Side-chain replacements in a minibinder against a Vibrio DNA-binding protein

Target, a sigma factor-like helix-turn-helix DNA-binding protein from Vibrio mediterranei, or possibly one domain of it: MAKINKLSHAQFKTIVKLMHAKRNEKTMLCLEQLYVIEGLDKKTEFIESLEDWKLRKYVLNACDAFDKAFLIAAEFLNARNLDVRLKIAIRAYKKETSTDSLEILMLSYIEGLSQSEVSDRTGVNQSTVSREIKRYIEIEQIMAEIAYLFK

Starting minibinder, 91 residues: MSEEELEKAVEEMEEAVEEAEKIEEKAKKHHHHHHHELKKLEKMEKILDYYFHLGSKLVKKYPGHKKLTKLLVKFLQLDIEFEDLKEEIKD

This is the structural model for those sequences.
């Protein structure tokens, strides 16, 4: 995984799901062209070929975000313990994670408490507990897809 | 596992948190492009992963243990903070 020059379209799209900020379509098309079609050995050449200085800036920022998401995915795949994998998945979803959110996820997925038990233990209302768990389920699905596509 | 062994494990986890916080504080103060601060963070992350795994097993055996629960949450918080700090140090 660490020495991949090109990604498949499916691999690229999965890593994009771990990126937090939405980016415009033109930026994402450039990003896909680089990571899927051109290859990373052509990165400098590709970026320099972009004549629009605003587009060049947006693509560079998107590359940085993509590379960070890719490193998180790589870390997840290299982790041996399921609880450590869970920790990495939690970090992948929330860049600014409140203490309440971390406790909710830890009690639910590490201790195995029901949502009502988590609500009682934390003092957080059950609708908030439910929303945090739903958000995490989305990350869990992305990580399962990554585990399949990057075998 | 005896109660003494659990108490010792909890103390080791607490010491790991304290050491991680010292490393974090030093790295924030010496923010200027210090590769050996990055290396210290990476080494401490492996120790934190070890204790997170241990604590995860223990909290399942001793459900409702408030100190274990609090420590596990702290480890999750440190994981996020260490990643943010490593990004800042790199550039």
């Amino acid at each position: 995984m660490a020495k991949i020059n090109k990604l498949s379209h499916a691999q690229f799209k999965t890593i994009v799901k771990l990126m937090h900020a939405k980016r415009n379509e033109k930026t994402m098309l450039c990003l896909e062209q680089l990571y899927v079609i051109e290859g990373l050995d052509k990165k400098t050449e590709f970026i320099e070929s972009l004549e629009d200085w605003k587009l060049r800036k947006y693509v560079l920022n998107a590359c940085d975000a993509f590379d960070k998401a890719f490193l998180i995915a790589a870390e997840f795949l290299n982790a041996r313990n399921l609880d450590v994998r869970l920790k990495i998945a939690i970090r992948a979803y929330k860049k600014e994670t409140s203490t309440d959110s971390l406790e909710i996820l830890m009690l639910s997925y590490i201790e195995g408490l029901s949502q009502s038990e988590v609500s009682d233990r934390t003092g957080v209302n059950q609708s908030t507990v439910s929303r945090e768990i739903k958000r995490y389920i989305e990350i869990e699905q992305i990580m399962a897809e990554i585990a399949y596509l990057f075998k | 596992m005896s109660e003494e062994e659990l108490e010792k494990a909890v103390e080791e986890m607490e010491e790991a948190v304290e050491e991680a916080e010292k490393i974090e504080e030093k790295a924030k103060k010496h923010h200027h492009h210090h590769h050996h601060e990055l290396k210290k963070l990476e080494k401490m992350e492996k120790i934190l992963d070890y204790y997170f795994h241990l604590g995860s097993k223990l909290v399942k055996k001793y459900p409702g243990h408030k100190k274990l629960t609090k420590l596990l949450v702290k480890f999750l918080q440190l994981d996020i903070e260490f990643e943010d700090l490593k990004e800042e140090i790199k550039d």

The site is mostly helical, with nonpolar target residues Ile90, Leu102, Met106 and Ile110 among basic Lys68, Lys87 and Arg121 and acidic Asp83, Glu103 and Glu111. The binder meets it with helices 2 and 3. All structures and binding effects described here come from computation, and experiments might show something different. Each mutant is made from, and compared with, the incumbent, the best design so far. Replacements are always in the binder.

1. Phe52→Asn removes a helix 2 ring that rests against target Asp83 and Lys87, while Glu87→Arg reverses the helix 3 charge paired with target Lys68. Computed binding goes down sharply, and no reliable bound arrangement emerges. Lost aromatic packing and repulsion between arginine and lysine are both plausible causes.

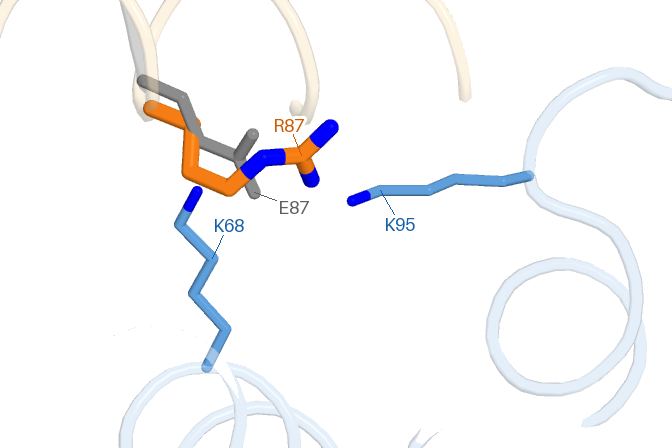
Glu87→Arg is overlaid on the starting pose near target Lys68 and Lys95, with the old side chain gray, the new one orange and target residues blue. The close-ups each come from a single predicted structure, whose polar contacts are dashed; the text goes by what most predictions agree on, which may be fewer bonds.

2. Thr69→Ala and Glu87→Asp shorten two helix 3 side chains. The threonine touches target Met106 and hydrogen-bonds to Arg121, and the glutamate forms a salt bridge with target Lys68. The modelled interface improves, and this mutant becomes the incumbent. Asp87 keeps the salt bridge, while Ala69 only grazes target Met106, Glu111 and Arg121. The contacts do not explain the gain, though alanine's greater preference for helices may contribute.

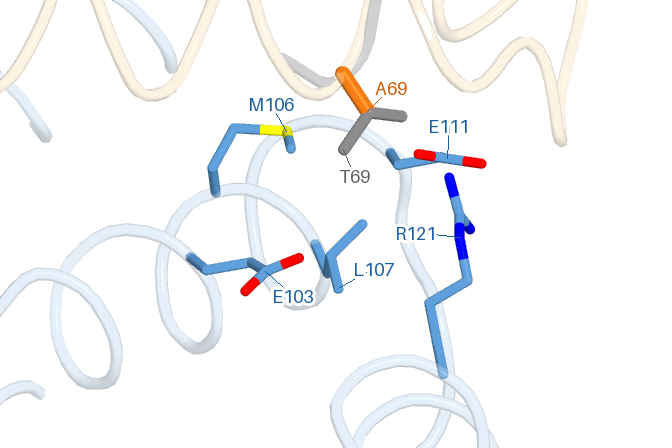
Thr69→Ala is shown with target Glu103, Met106, Glu111 and Arg121.

3. In helix 3, Leu72→Gln puts an amide where leucine lies against target Met106, and Asp87→Leu removes the acid facing target Lys68. The mutant underperforms badly in silico and cannot be placed on the target with confidence. Both replacements probably mismatch their surroundings, since glutamine offers methionine less nonpolar surface and leucine cannot form a salt bridge.

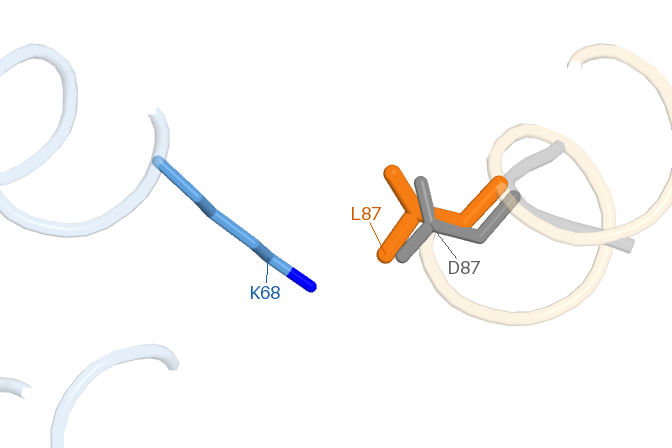
Asp87→Leu is laid onto the incumbent's pose beside target Lys68.

4. Phe52→Glu, Leu76→Phe and Asp79→Glu alter three residues that all touch target Lys87. Phe52 also meets target Asp83, and Leu76, in helix 3, reaches target Ile90 and Leu102. The combination is predicted to diminish binding greatly, leaving the binder's position unresolved. An acid at 52 may be repelled by target Asp83, and a rigid ring at 76 may crowd the space that leucine fills.

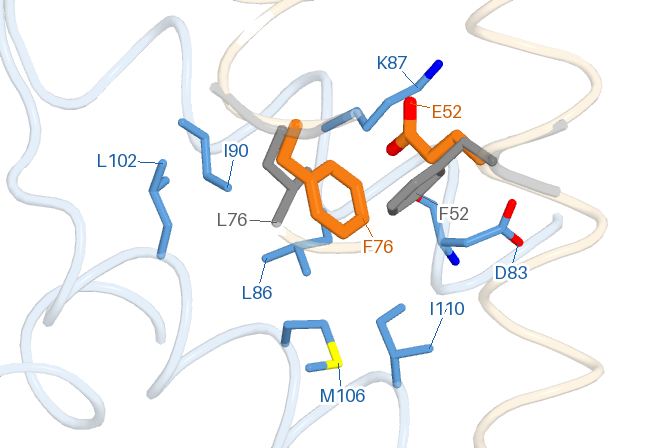
Leu76→Phe and Phe52→Glu are superimposed on the incumbent among target Asp83, Lys87, Ile90 and Leu102.

5. His53→Asp changes a helix 2 residue that touches target Asn81 and hydrogen-bonds to Asp83. In helix 3, Ile80→Tyr enlarges a contact with target Ile90 and Leu102, and Asp87→Glu restores the original partner of target Lys68. This is expected to be a far weaker binder, with no dependable docking geometry. Glu87 formed its salt bridge in the starting design, so suspicion falls more on the acid facing target Asp83 or on the bulky tyrosine.

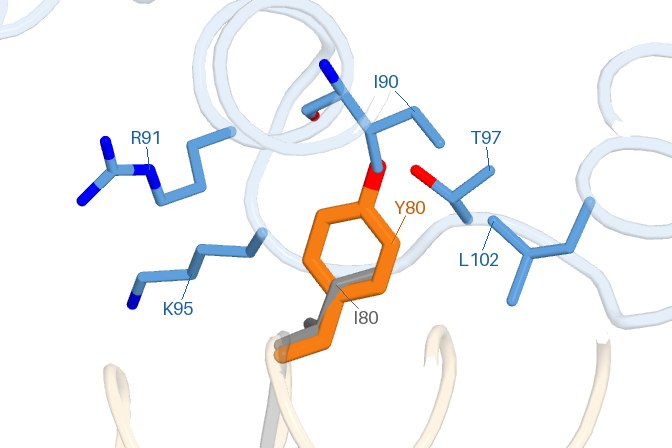
Ile80→Tyr is overlaid on the incumbent near target Ile90, Arg91, Thr97 and Leu102.

6. Phe52→Met replaces the ring against target Asp83 and Lys87, while Lys60→Pro and Glu83→Pro replace residues touching target Ile110 and Arg91, respectively. The modelled interface deteriorates severely, and no contacts can be trusted. Proline lacks the backbone NH used in helical hydrogen bonds, so placing one in each binding helix likely distorts them. Methionine's own effect cannot be separated out.

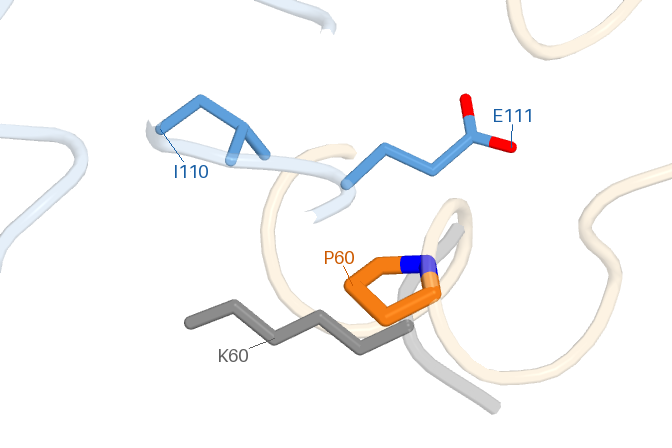
Lys60→Pro is drawn on the incumbent's pose with target Ile110 and Glu111.

7. Ser56→Val adds a branched side chain where helix 2 meets target Asp83. Gly64→Asn changes a loop residue whose backbone hydrogen-bonds to target Glu111. Computed binding drops steeply, without a well-defined complex. Valine may be too bulky or nonpolar beside the aspartate, or the loop may need a backbone shape that glycine adopts more easily.

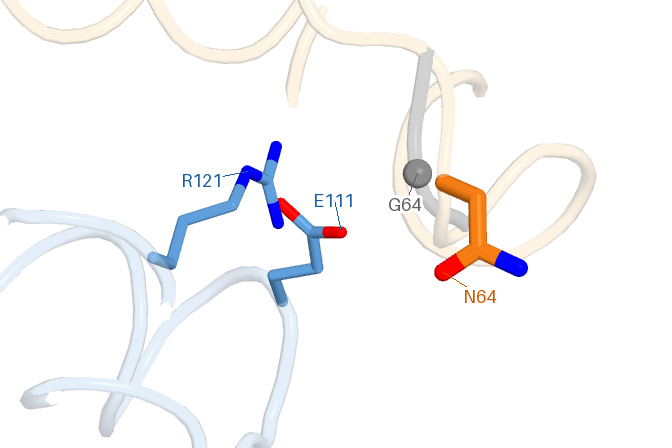
Gly64→Asn is superimposed on the incumbent near target Glu111 and Arg121.

8. Two valines grow: Val59→Leu in helix 2, against target Glu111, and Val73→Tyr in helix 3, against target Glu103 and Met106. In silico the mutant underperforms by a wide margin, and its placement is uncertain. Tyrosine adds much more bulk and might hold helix 3 away from the target, although leucine could also contribute.

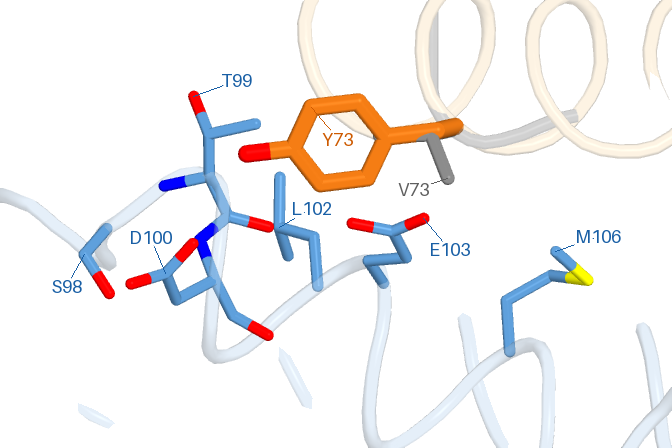
Val73→Tyr is laid onto the incumbent's pose beside target Thr99, Leu102, Glu103 and Met106.

9. Ser56→Gln, Val73→Phe and Gln77→Arg each enlarge a side chain. Ser56 contacts target Asp83, Val73 contacts target Glu103 and Met106, and Gln77 in helix 3 hydrogen-bonds to target Thr99 while leaning on Leu102. Much weaker binding is predicted, with no credible pose to inspect. Crowding is a reasonable inference, as this is another unfavorable combination with a ring at 73.

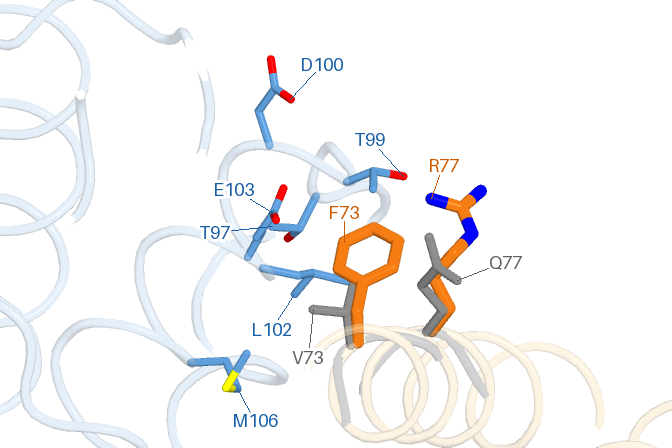
Val73→Phe and Gln77→Arg are overlaid on the incumbent with target Thr99, Leu102, Glu103 and Met106.

10. Lys60→Val shortens the residue against target Ile110. Val73→Ser trims the contact with target Glu103 and Met106, and Gln77→Asn pulls back the amide near target Thr99 and Leu102. Together they are predicted to diminish binding heavily, and the binder finds no clear position. The smaller side chains may fall short of their partners, and all three are less favorable in helices or less hydrophobic than those they replace.

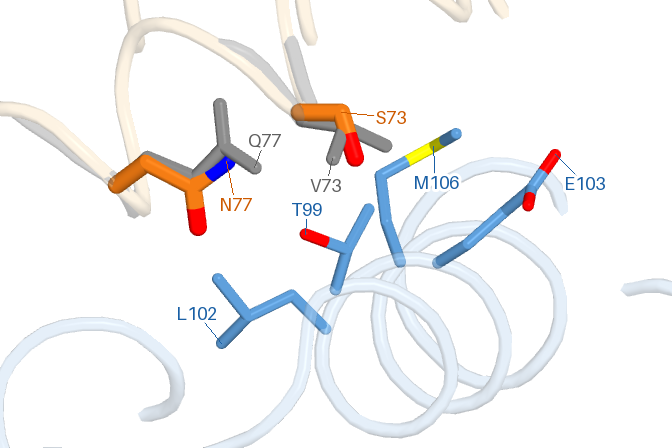
Val73→Ser and Gln77→Asn are drawn on the incumbent's pose near target Thr99, Leu102, Glu103 and Met106.

11. Lys60→Arg keeps a positive charge beside target Ile110, and Glu83→Leu removes a negative one beside target Arg91. Computed binding is essentially unchanged, so the incumbent stays. Arg60 hydrogen-bonds to the backbone of target Ile110 and Leu83 still lies against target Arg91, but the salt bridge from binder Asp87 to target Lys68 disappears. A gain and a loss may be cancelling.

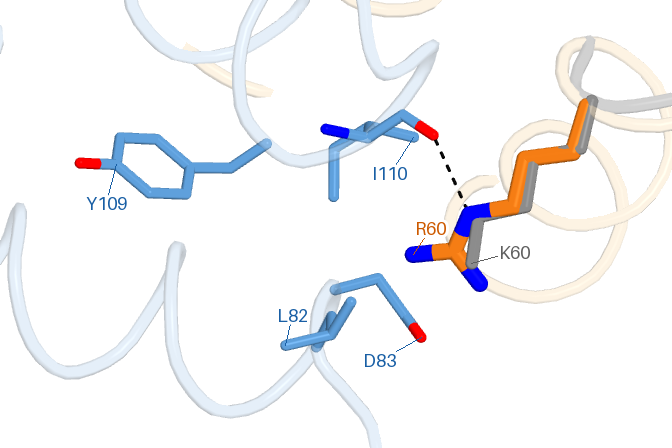
Lys60→Arg is shown with target Leu82, Asp83, Tyr109 and Ile110.

12. Glu45→Gln, Val59→Ile and Lys60→Arg all fall in helix 2. Glu45 has no persistent partner, Val59 touches target Glu111, and Lys60 touches target Ile110. The mutant outperforms the incumbent in silico, and all three replacements carry forward. Ile59 now reaches target Ile110 as well as Glu111, Arg60 again bonds to the Ile110 backbone, and Gln45 just brushes target Arg91. A closer fit around target Ile110 is a likely reason, but no single replacement can be credited.

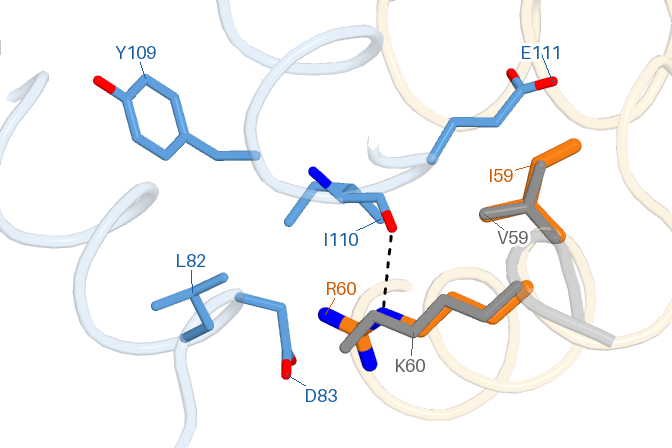
Val59→Ile and Lys60→Arg appear beside target Tyr109, Ile110 and Glu111.

13. Lys26→Glu in helix 1 and Phe82→Tyr in helix 3 change residues with no lasting target contact, while Asp84→Lys reverses a helix 3 charge next to target Lys95. The modelled interface deteriorates drastically, leaving no trustworthy arrangement. Repulsion between the lysines is plausible, though the other replacements could disturb the binder's own fold.

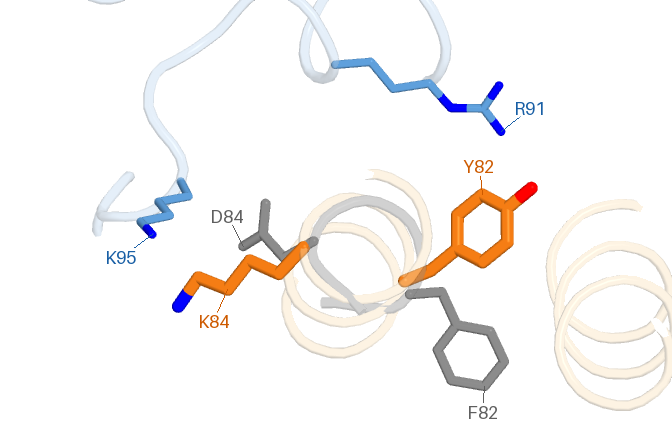
Asp84→Lys and Phe82→Tyr are superimposed on the incumbent near target Arg91 and Lys95.

14. Gln77→Glu charges the residue resting on target Leu102, and Asp84→Lys again puts a base beside target Lys95. Computed binding falls far below the incumbent's, and the complex is poorly defined. The recurrence of Lys84 supports the idea of charge repulsion, but an acid against leucine may carry its own cost.

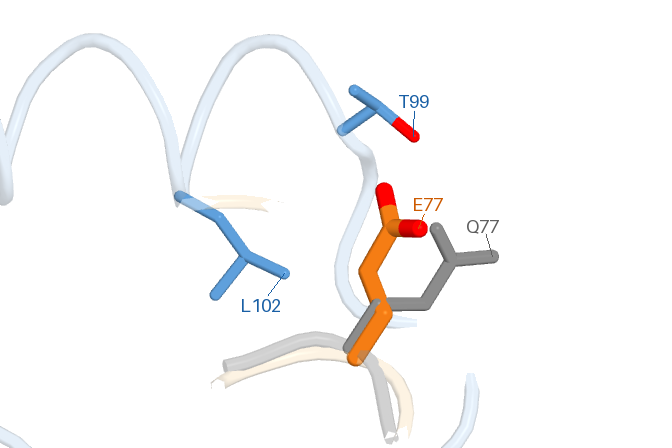
Gln77→Glu is laid onto the incumbent's pose with target Thr99 and Leu102.

15. Arg60→Trp replaces the side chain bonded to the backbone of target Ile110. Asp79→Glu lengthens an acid that touches target Lys87 and pairs with Arg91, and Asp84→Ala removes the acid beside target Lys95. A much weaker binder is expected, with no convincing bound geometry. Lost polar contacts or a poor fit of the larger side chains could account for this. Glu79 also featured in mutant 4, again alongside other replacements.

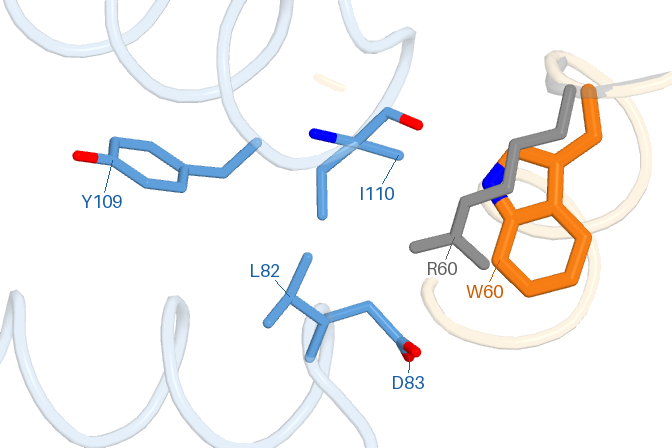
Arg60→Trp is overlaid on the incumbent near target Leu82, Asp83, Tyr109 and Ile110.

The best design is mutant 12, which carries Glu45→Gln, Val59→Ile, Lys60→Arg, Thr69→Ala and Glu87→Asp. Its interface is modelled with confidence, and it far outperforms the starting design in silico.

Final sequence: MSEEELEKAVEEMEEAVEEAEKIEEKAKKHHHHHHHELKKLEKMQKILDYYFHLGSKLIRKYPGHKKLAKLLVKFLQLDIEFEDLKDEIKD

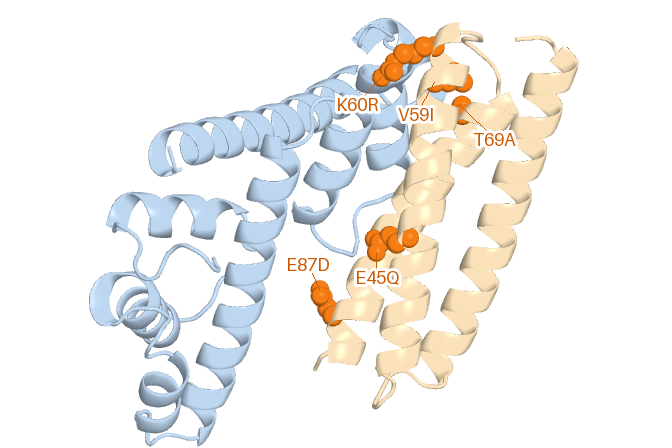
The whole final complex shows the target in pale blue and the binder in pale orange, with side chains that differ from the start as orange spheres.

The predictions favor medium-sized aliphatic side chains along binder helix 3, with Leu72, Val73, Leu76 and Ile80 covering target Ile90, Leu102 and Met106, and neutral Gln77 alongside. They also favor acids at binder positions 49, 79, 83, 84 and 87, facing target Lys68, Lys87, Arg91 and Lys95, although leucine at 83 is tolerated together with Arg60. Binder Phe52, His53 and Ser56 supply a ring, a hydrogen bond and a small polar group around target Asp83. Binder Ile59, Arg60 and Gly64 provide packing and hydrogen bonds at target Ile110 and Glu111, while alanine suffices at 69.

The predictions disfavor combinations that introduce like charges across the interface, prolines in the binding helices, aromatic rings at binder positions 73, 76 or 80, or polar residues at 52, 72 or 73. Because every mutant carries several replacements, these are inferences about patterns, and each individual effect remains uncertain.